Scientist: The surface this binder covers is made of a helix, the strand beside it and the neighbouring loops of a response regulator from Acetobacteraceae. The binder is an 86-residue minibinder.

The target sequence is MTPSLPRMLADRSVLIVEDQYLIADELRTLVERLGGRVLGPVGQVAAAIRLLAEEKPDLALLDVNLDGEEVYTVAEALSTAGVPFVFATGYDSWIIDPRFSDTPLLEKPVALPALVAALEELKLS

The starting binder is SRALTLYYIAKIRRKGEAWYAFGLINDKEFNRLMNAVNDYERLVRATESEDEMELYLTLAGIEFFKAQRSARRRFAARRAAGLIPQ

Predicted starting complex, target first:
Amino acid sequence: MTPSLPRMLADRSVLIVEDQYLIADELRTLVERLGGRVLGPVGQVAAAIRLLAEEKPDLALLDVNLDGEEVYTVAEALSTAGVPFVFATGYDSWIIDPRFSDTPLLEKPVALPALVAALEELKLS
Amino acid sequence: SRALTLYYIAKIRRKGEAWYAFGLINDKEFNRLMNAVNDYERLVRATESEDEMELYLTLAGIEFFKAQRSARRRFAARRAAGLIPQ
């Protein structure tokens, strides 16, 4: 039996910002399984900002724990560019900058159905 | 797998219950989430299809993120108003 997989990210590019290689590779696999093209992954804020300046992704996945405090610099840049995004975290954390209270927050390890649900909550064009 | 799917559904239930207990989601939001969690848990237990289990978890997850948004908005508003003593 060959089930139909969702291809909700067909023709879309996804920036992945995650500094842990194995986690970044897992996220890449999930995005590609949904038909998306991955920008990066990158593990540093400066690299994420450079990629955003070179190509505007259709959405992004941001690790909350990226070098601690600097993830919000990337989140601000994405917001300014009109790029929707989802946070991923290794903690059940409520301490996210209030500016991003509406941004879905995924718990790692990220299961495919949870990612799909979070993406459904984004308003993709 | 069914076991992993039920694990995630149980986590959704516990988070919703905690949010409700602390007043971070209202009765309507709580009942909507719990009804969805109850229905999809039953469906996950009844099916042998991994694709259906993934679908049901996705549907429960959609309701979870709606409730999460409400809870996080209320938490942020209360903290900004000094009503949460952290």

How do the two fit together?

Colleague: Every structure and outcome here comes from a computer model, and none has been tested experimentally. The binder's third helix lies across the target, with T58, I62 and F65 against the target helix around A117. Further along, binder Q68 and R72 hydrogen-bond to the target backbone. From the binder's first helix, K11 and K15 form salt bridges with target E107 and D92.

Scientist: The first round makes the binder mutation A71R. What happens?

Colleague: It is predicted to be damaging. Binder A71 only grazes target W94, and with arginine there the model cannot place the binder reliably. A long, charged side chain may not fit beside that tryptophan. The starting binder remains the parent sequence, the best so far, against which the next mutation is judged.

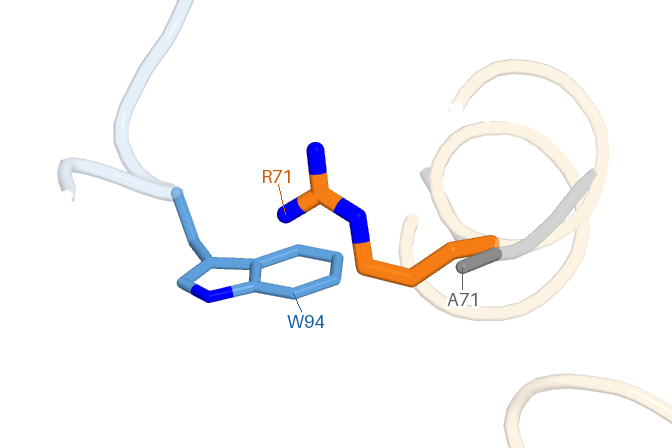
A71R beside target W94, with the variant laid onto the earlier pose, the old side chain gray, the new one orange and target residues blue. Dashes in these pictures mark polar contacts in a single prediction; the text counts only contacts that most of the models share.

Scientist: What about G61F, in the same helix?

Colleague: The predicted effect is strongly positive. Glycine has no side chain and hardly reaches target A117, whereas phenylalanine rests against target P113 and A114. The ring probably fills an empty space over these small nonpolar residues, and replacing glycine may also steady the helix. Binder E54 loses its contact with P113, but G61F joins the parent sequence.

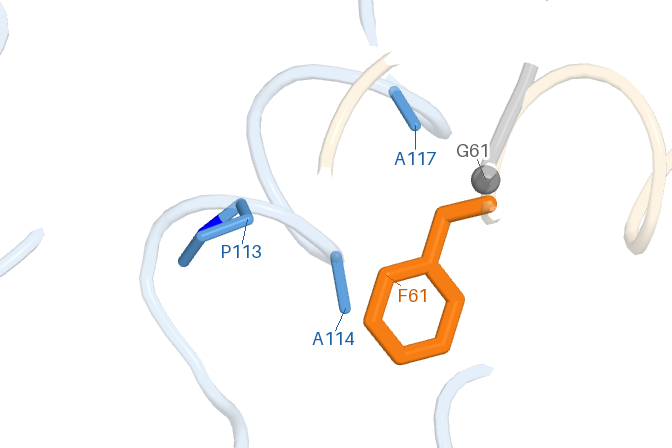
G61F with target P113, A114 and A117.

Scientist: And A76Y, further along that helix?

Colleague: By the model, that variant is less likely to bind. Binder A76 sits against P98 in a target loop. Tyrosine keeps that contact and adds a hydrogen bond to the backbone of target I96, so the contacts alone don't explain the decline. Alanine stays.

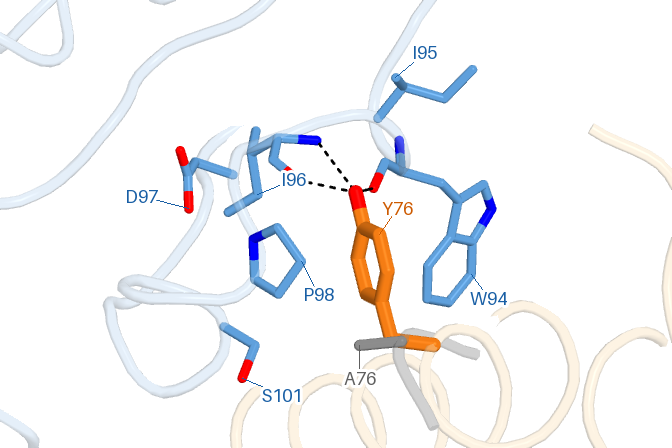
A76Y with the target loop around I96 and P98.

Scientist: How does F64Y fare?

Colleague: It is predicted to be tolerated, with no real gain. Binder F64 makes no lasting contact with the target, and tyrosine, which adds just a hydroxyl, only brushes target E107. The parent sequence is unchanged.

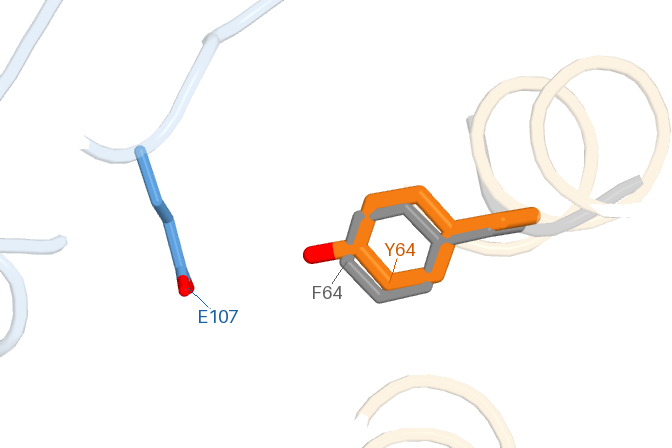
F64Y near target E107.

Scientist: This round combines L57F, R69K and F75R. What is the result?

Colleague: Together they are predicted to be very damaging. Binder F57 touches target P113 and A114, while binder F61 loses P113, so the rings may compete for space. K69 stays against target D102 but lacks the arginine's salt bridge to E121. R75 still meets target W94 but loses the phenylalanine's contact with I95. Any of these could contribute, and none is kept.

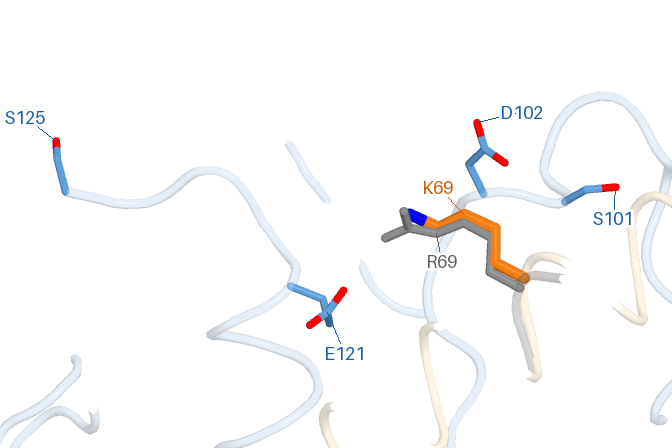
R69K with target D102 and E121.

Scientist: What comes of F61M, I62T and F65Y?

Colleague: The predicted effect is strongly negative. In the parent sequence, F61 covers target P113 and A114, I62 meets A117 and E120, and F65 lies on L106, A117 and A118. The variant has no dependable placement on the target. Removing a ring and adding hydroxyls plausibly spoils this largely nonpolar patch, though the blame can't be divided.

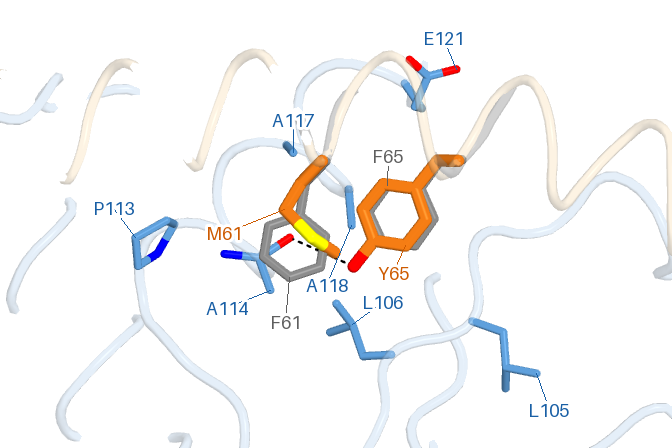
F65Y and F61M with target L106, P113, A114, A117 and A118.

Scientist: And F61L on its own?

Colleague: Leucine makes the binder less likely to bind, by the model. It touches target P113 and A114 just as phenylalanine does. Elsewhere, binder L55 picks up target T2 and binder A71 loses W94. My inference is that the broad, flat ring covers the patch more fully than a smaller branched chain. F61 stays.

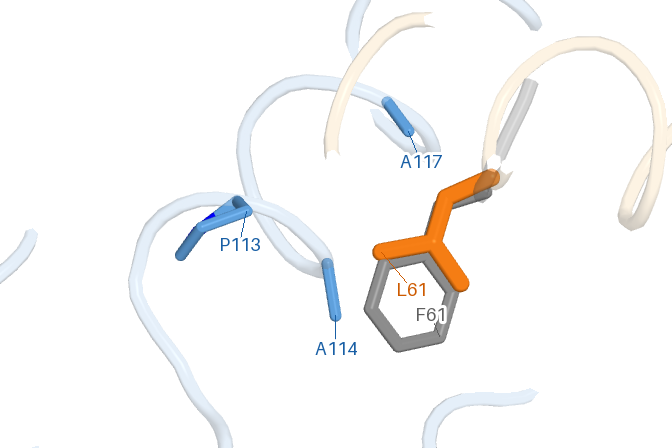
F61L with target P113, A114 and A117.

Scientist: What does Q68R do?

Colleague: Its predicted effect is negative. Like glutamine, arginine lies against L105 on the target strand and hydrogen-bonds to its backbone. However, binder T58, R72 and A76 lose contacts with target A117, I96 and P98, respectively. The longer, charged side chain may shift how the helix sits, and it is not adopted.

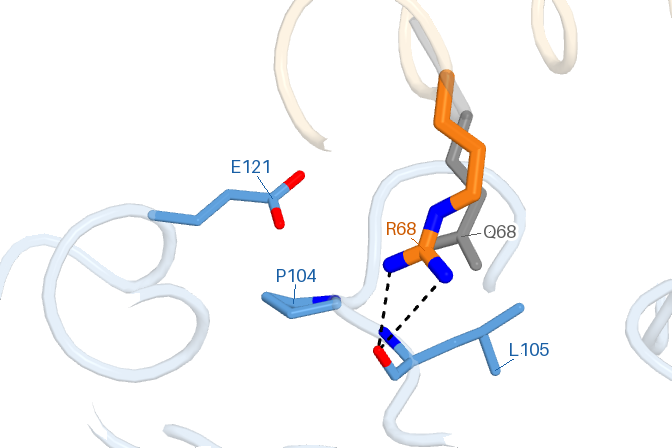
Q68R with target P104 and L105.

Scientist: Next come L4Q, T58I and P85N together. How do they do?

Colleague: The combination is predicted to be advantageous. Only binder position 58 has steady contact with the target: threonine meets P113, V116 and A117, while isoleucine meets P113 and V116. Binder L24 also loses target W94. Isoleucine may suit that nonpolar surface better, but the mutations at 4 and 85 could act through the binder's own fold, so none gets sole credit. All three enter the parent sequence.

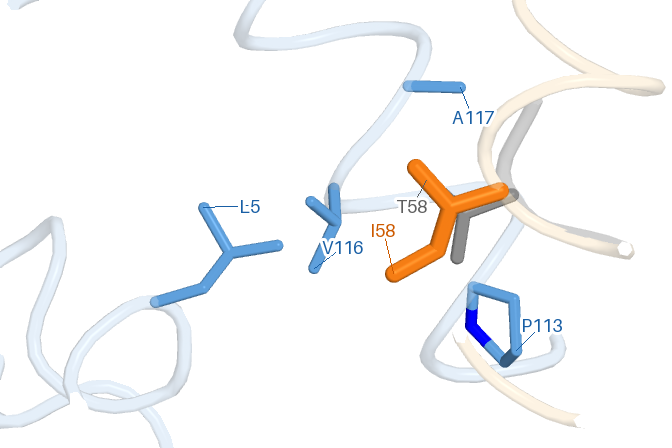
T58I with target L5, P113, V116 and A117.

Scientist: What does F64Y do in this new background?

Colleague: The predicted effect is neutral. Neither phenylalanine nor tyrosine at binder position 64 holds a contact with the target. Binder L24 regains target W94 and binder F65 reaches P104, without a clear benefit, so the mutation is left out.

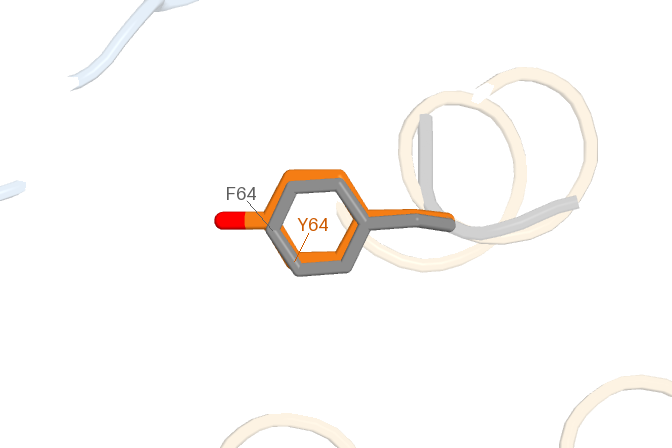
F64Y, with no target residue close enough to be drawn.

Scientist: How about F65M, K66R and R73H?

Colleague: That variant is less likely to bind, according to the model. Binder M65 keeps target A117 and A118 but loses L106, and R66 gives up the lysine's contact with E121. H73 trades a salt bridge to target D102 for hydrogen bonds to S101 and D102. Binder Q68 also lets go of target L105, while I58 gains L5. A looser hold on the strand may be the cost, but these mutations aren't separated. The parent sequence stands.

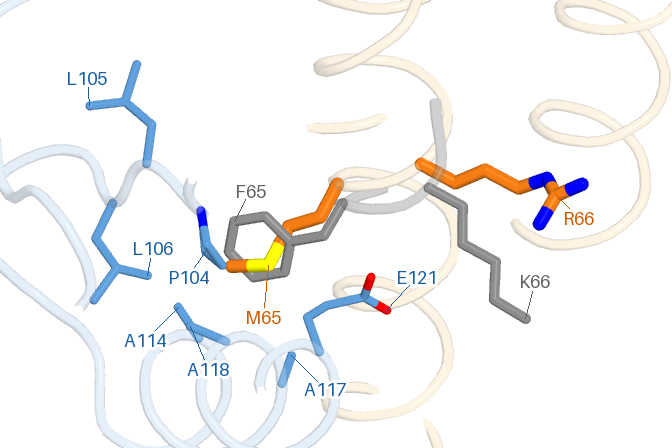
F65M and K66R with target L106, A117, A118 and E121.

Scientist: And Q68R, now that the parent sequence carries I58?

Colleague: Here it is predicted to be severely damaging. Arginine again preserves the contact and backbone hydrogen bond with target L105. Binder L24 even gains target W94, and binder R69 gains a salt bridge to D102. These contacts don't account for the drop, and glutamine is retained.

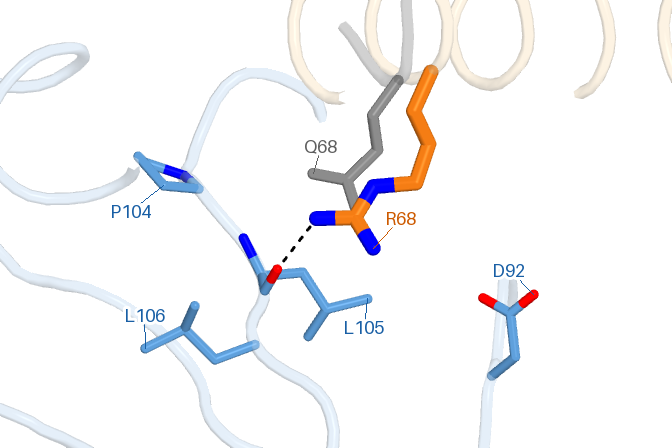
Q68R with target P104, L105 and L106.

Scientist: What follows from L55M, F61H and R72Y?

Colleague: A large negative effect is predicted. Binder position 55 stays clear of the target either way. The more polar H61 keeps target A114 but loses P113. Y72 still touches target S101 and L105, but loses W94 and the arginine's hydrogen bonds to the backbone of F100, S101 and T103. Arginine can donate to several backbone carbonyls at once, which tyrosine cannot match. The losses at 61 and 72 are both plausible causes, and the set is dropped.

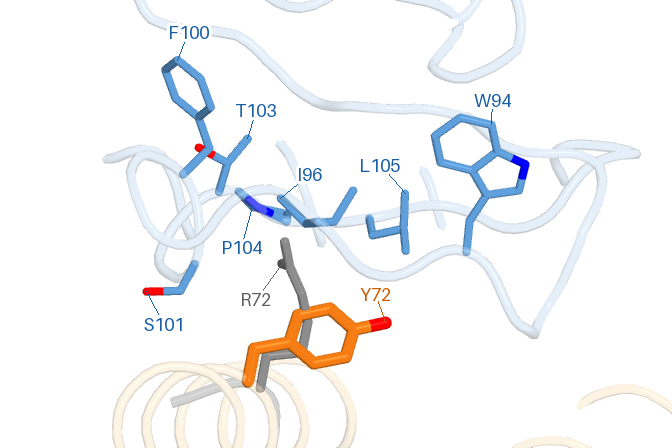
R72Y with target W94, F100, S101, T103 and L105.

Scientist: What about I58T, F65H and A76F?

Colleague: By the model, this binder is much less likely to bind. Binder T58 recovers target A117, and F76 rests on I96, P98 and S101, where alanine only skimmed the loop. H65 keeps target A117 and A118 but exchanges L106 for E121. Binder L24 gains W94, while Q68 loses its backbone hydrogen bond to L105. As in the round with M65, a change at 65 comes with a weaker link to the strand, though the other mutations may matter too. None carries forward.

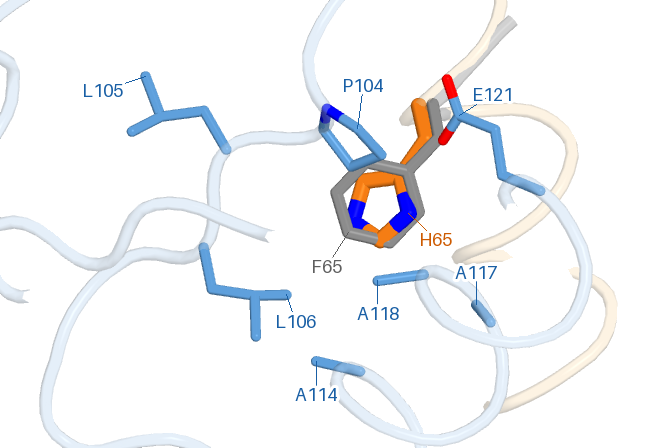
F65H with target L106, A117, A118 and E121.

Scientist: How does F61D turn out?

Colleague: It is predicted to be highly damaging. The ring that covered target P113 and A114 is gone, and the model finds no convincing arrangement for the complex. Aspartate is short and charged, and burying it against nonpolar residues would strip away its water with little in return. Phenylalanine remains.

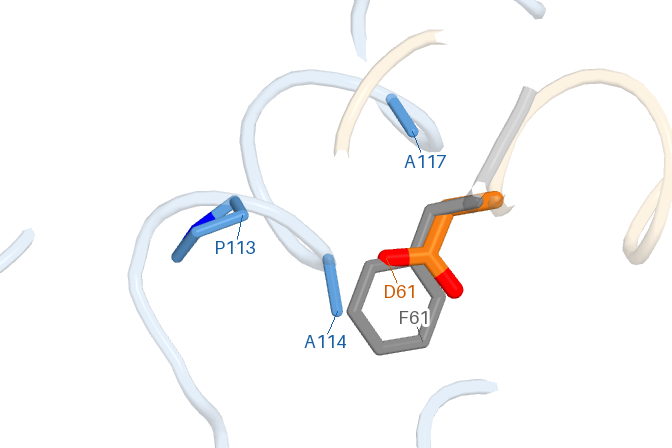
F61D with target P113, A114 and A117.

Scientist: And L57W, F65N and R72L together?

Colleague: Their predicted effect is strongly negative. In the parent sequence, L57 touches target P113, F65 spans L106, A117 and A118, and R72 binds the loop backbone. The variant cannot be positioned with any certainty. Tryptophan may crowd its site, asparagine is small and polar, and leucine's side chain cannot hydrogen-bond, so there are several possible causes. All three are discarded.

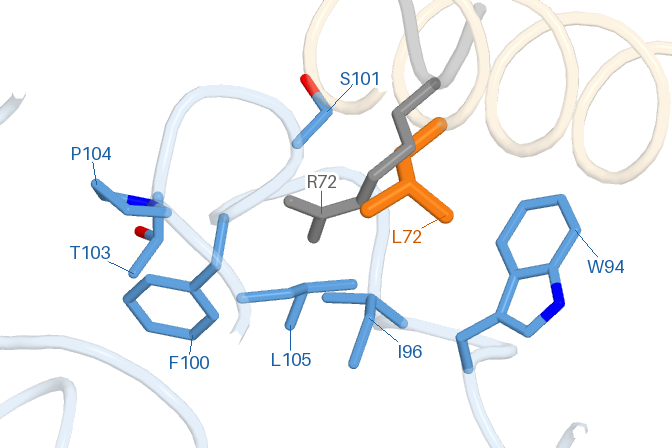
R72L with target W94, F100, S101 and T103.

Scientist: Over in the binder's first helix, what does K11R do?

Colleague: The model treats it as tolerated, with essentially no change. Lysine and arginine both form a salt bridge with target E107, so either positive side chain seems to serve. The parent sequence keeps lysine.

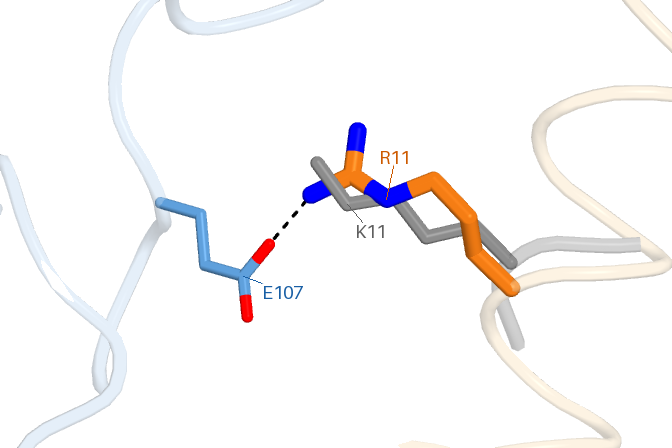
K11R with target E107.

Scientist: What is the outcome for Q68K?

Colleague: Lysine makes binding far less likely, by the model. It keeps glutamine's contact and backbone hydrogen bond with target L105, while binder L24 gains W94 and I58 gains L5. Again the contacts offer no explanation. Since arginine also fares poorly, I infer that a long, positive side chain is unsuited to this spot. Q68 stays.

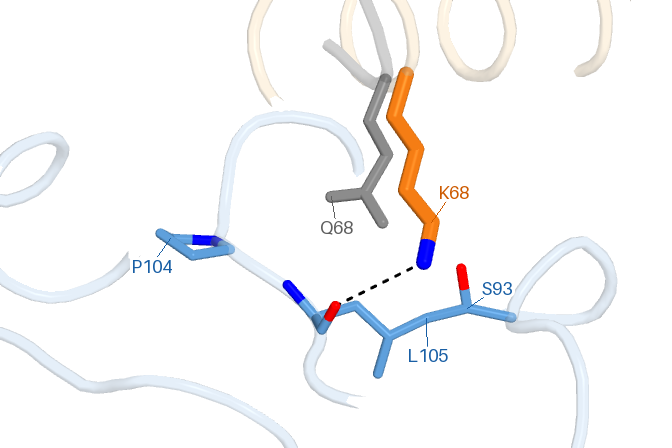
Q68K with target S93, P104 and L105.

Scientist: And K11R, F22K and F64Y in one round?

Colleague: The predicted effect is positive. Binder R11 maintains the salt bridge to target E107, and Y64 now hydrogen-bonds to the same glutamate, which phenylalanine cannot do. Position 22 has no stable target contact before or after. K11R and F64Y are each neutral alone, so the gain may come from their cooperation around E107, from F22K, or from both. All three are carried forward.

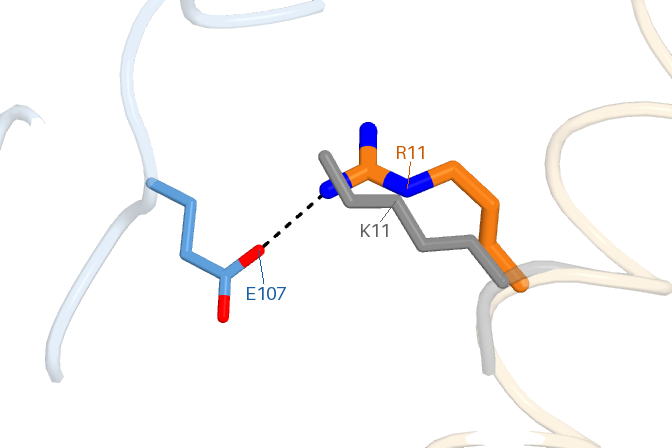
K11R with target E107.

Scientist: Which design comes out best overall?

Colleague: That last one, which carries L4Q, K11R, F22K, T58I, G61F, F64Y and P85N. By the model, it is far more likely to bind than the starting design, and its interface is predicted with confidence.

Its sequence is SRAQTLYYIARIRRKGEAWYAKGLINDKEFNRLMNAVNDYERLVRATESEDEMELYLILAFIEYFKAQRSARRRFAARRAAGLINQ

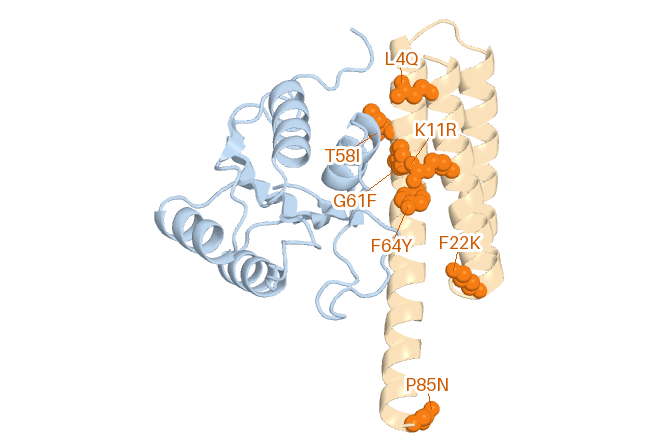
The final complex, with the target pale blue, the binder pale orange and the side chains that differ from the start as orange spheres.

Scientist: So what does this target want from a binder?

Colleague: The predictions favor nonpolar cover for the target helix from P113 to A118 and for nearby L106. The clearest case is phenylalanine at binder position 61, where glycine, leucine and aspartate all do worse. L57, I58, I62 and F65 complete that patch, although the evidence for them comes from combined mutations.

Along the target's strand and loop, the predictions favor glutamine at 68 and arginine at 72, both hydrogen-bonding to the backbone, with R72 changed only in combinations. Binder W19 and F75 lie against target W94, and alanine is preferred over the larger residues tried at 71 and 76. Around the edge, the favored design pairs positive side chains at 11, 15, 69 and 73 with target E107, D92, E121 and D102, and Y64 adds a hydrogen bond to E107.

The predictions argue against charge or reduced bulk at 61, polar replacements at 65, arginine or lysine at 68, and giving up the backbone hydrogen bonds of R72.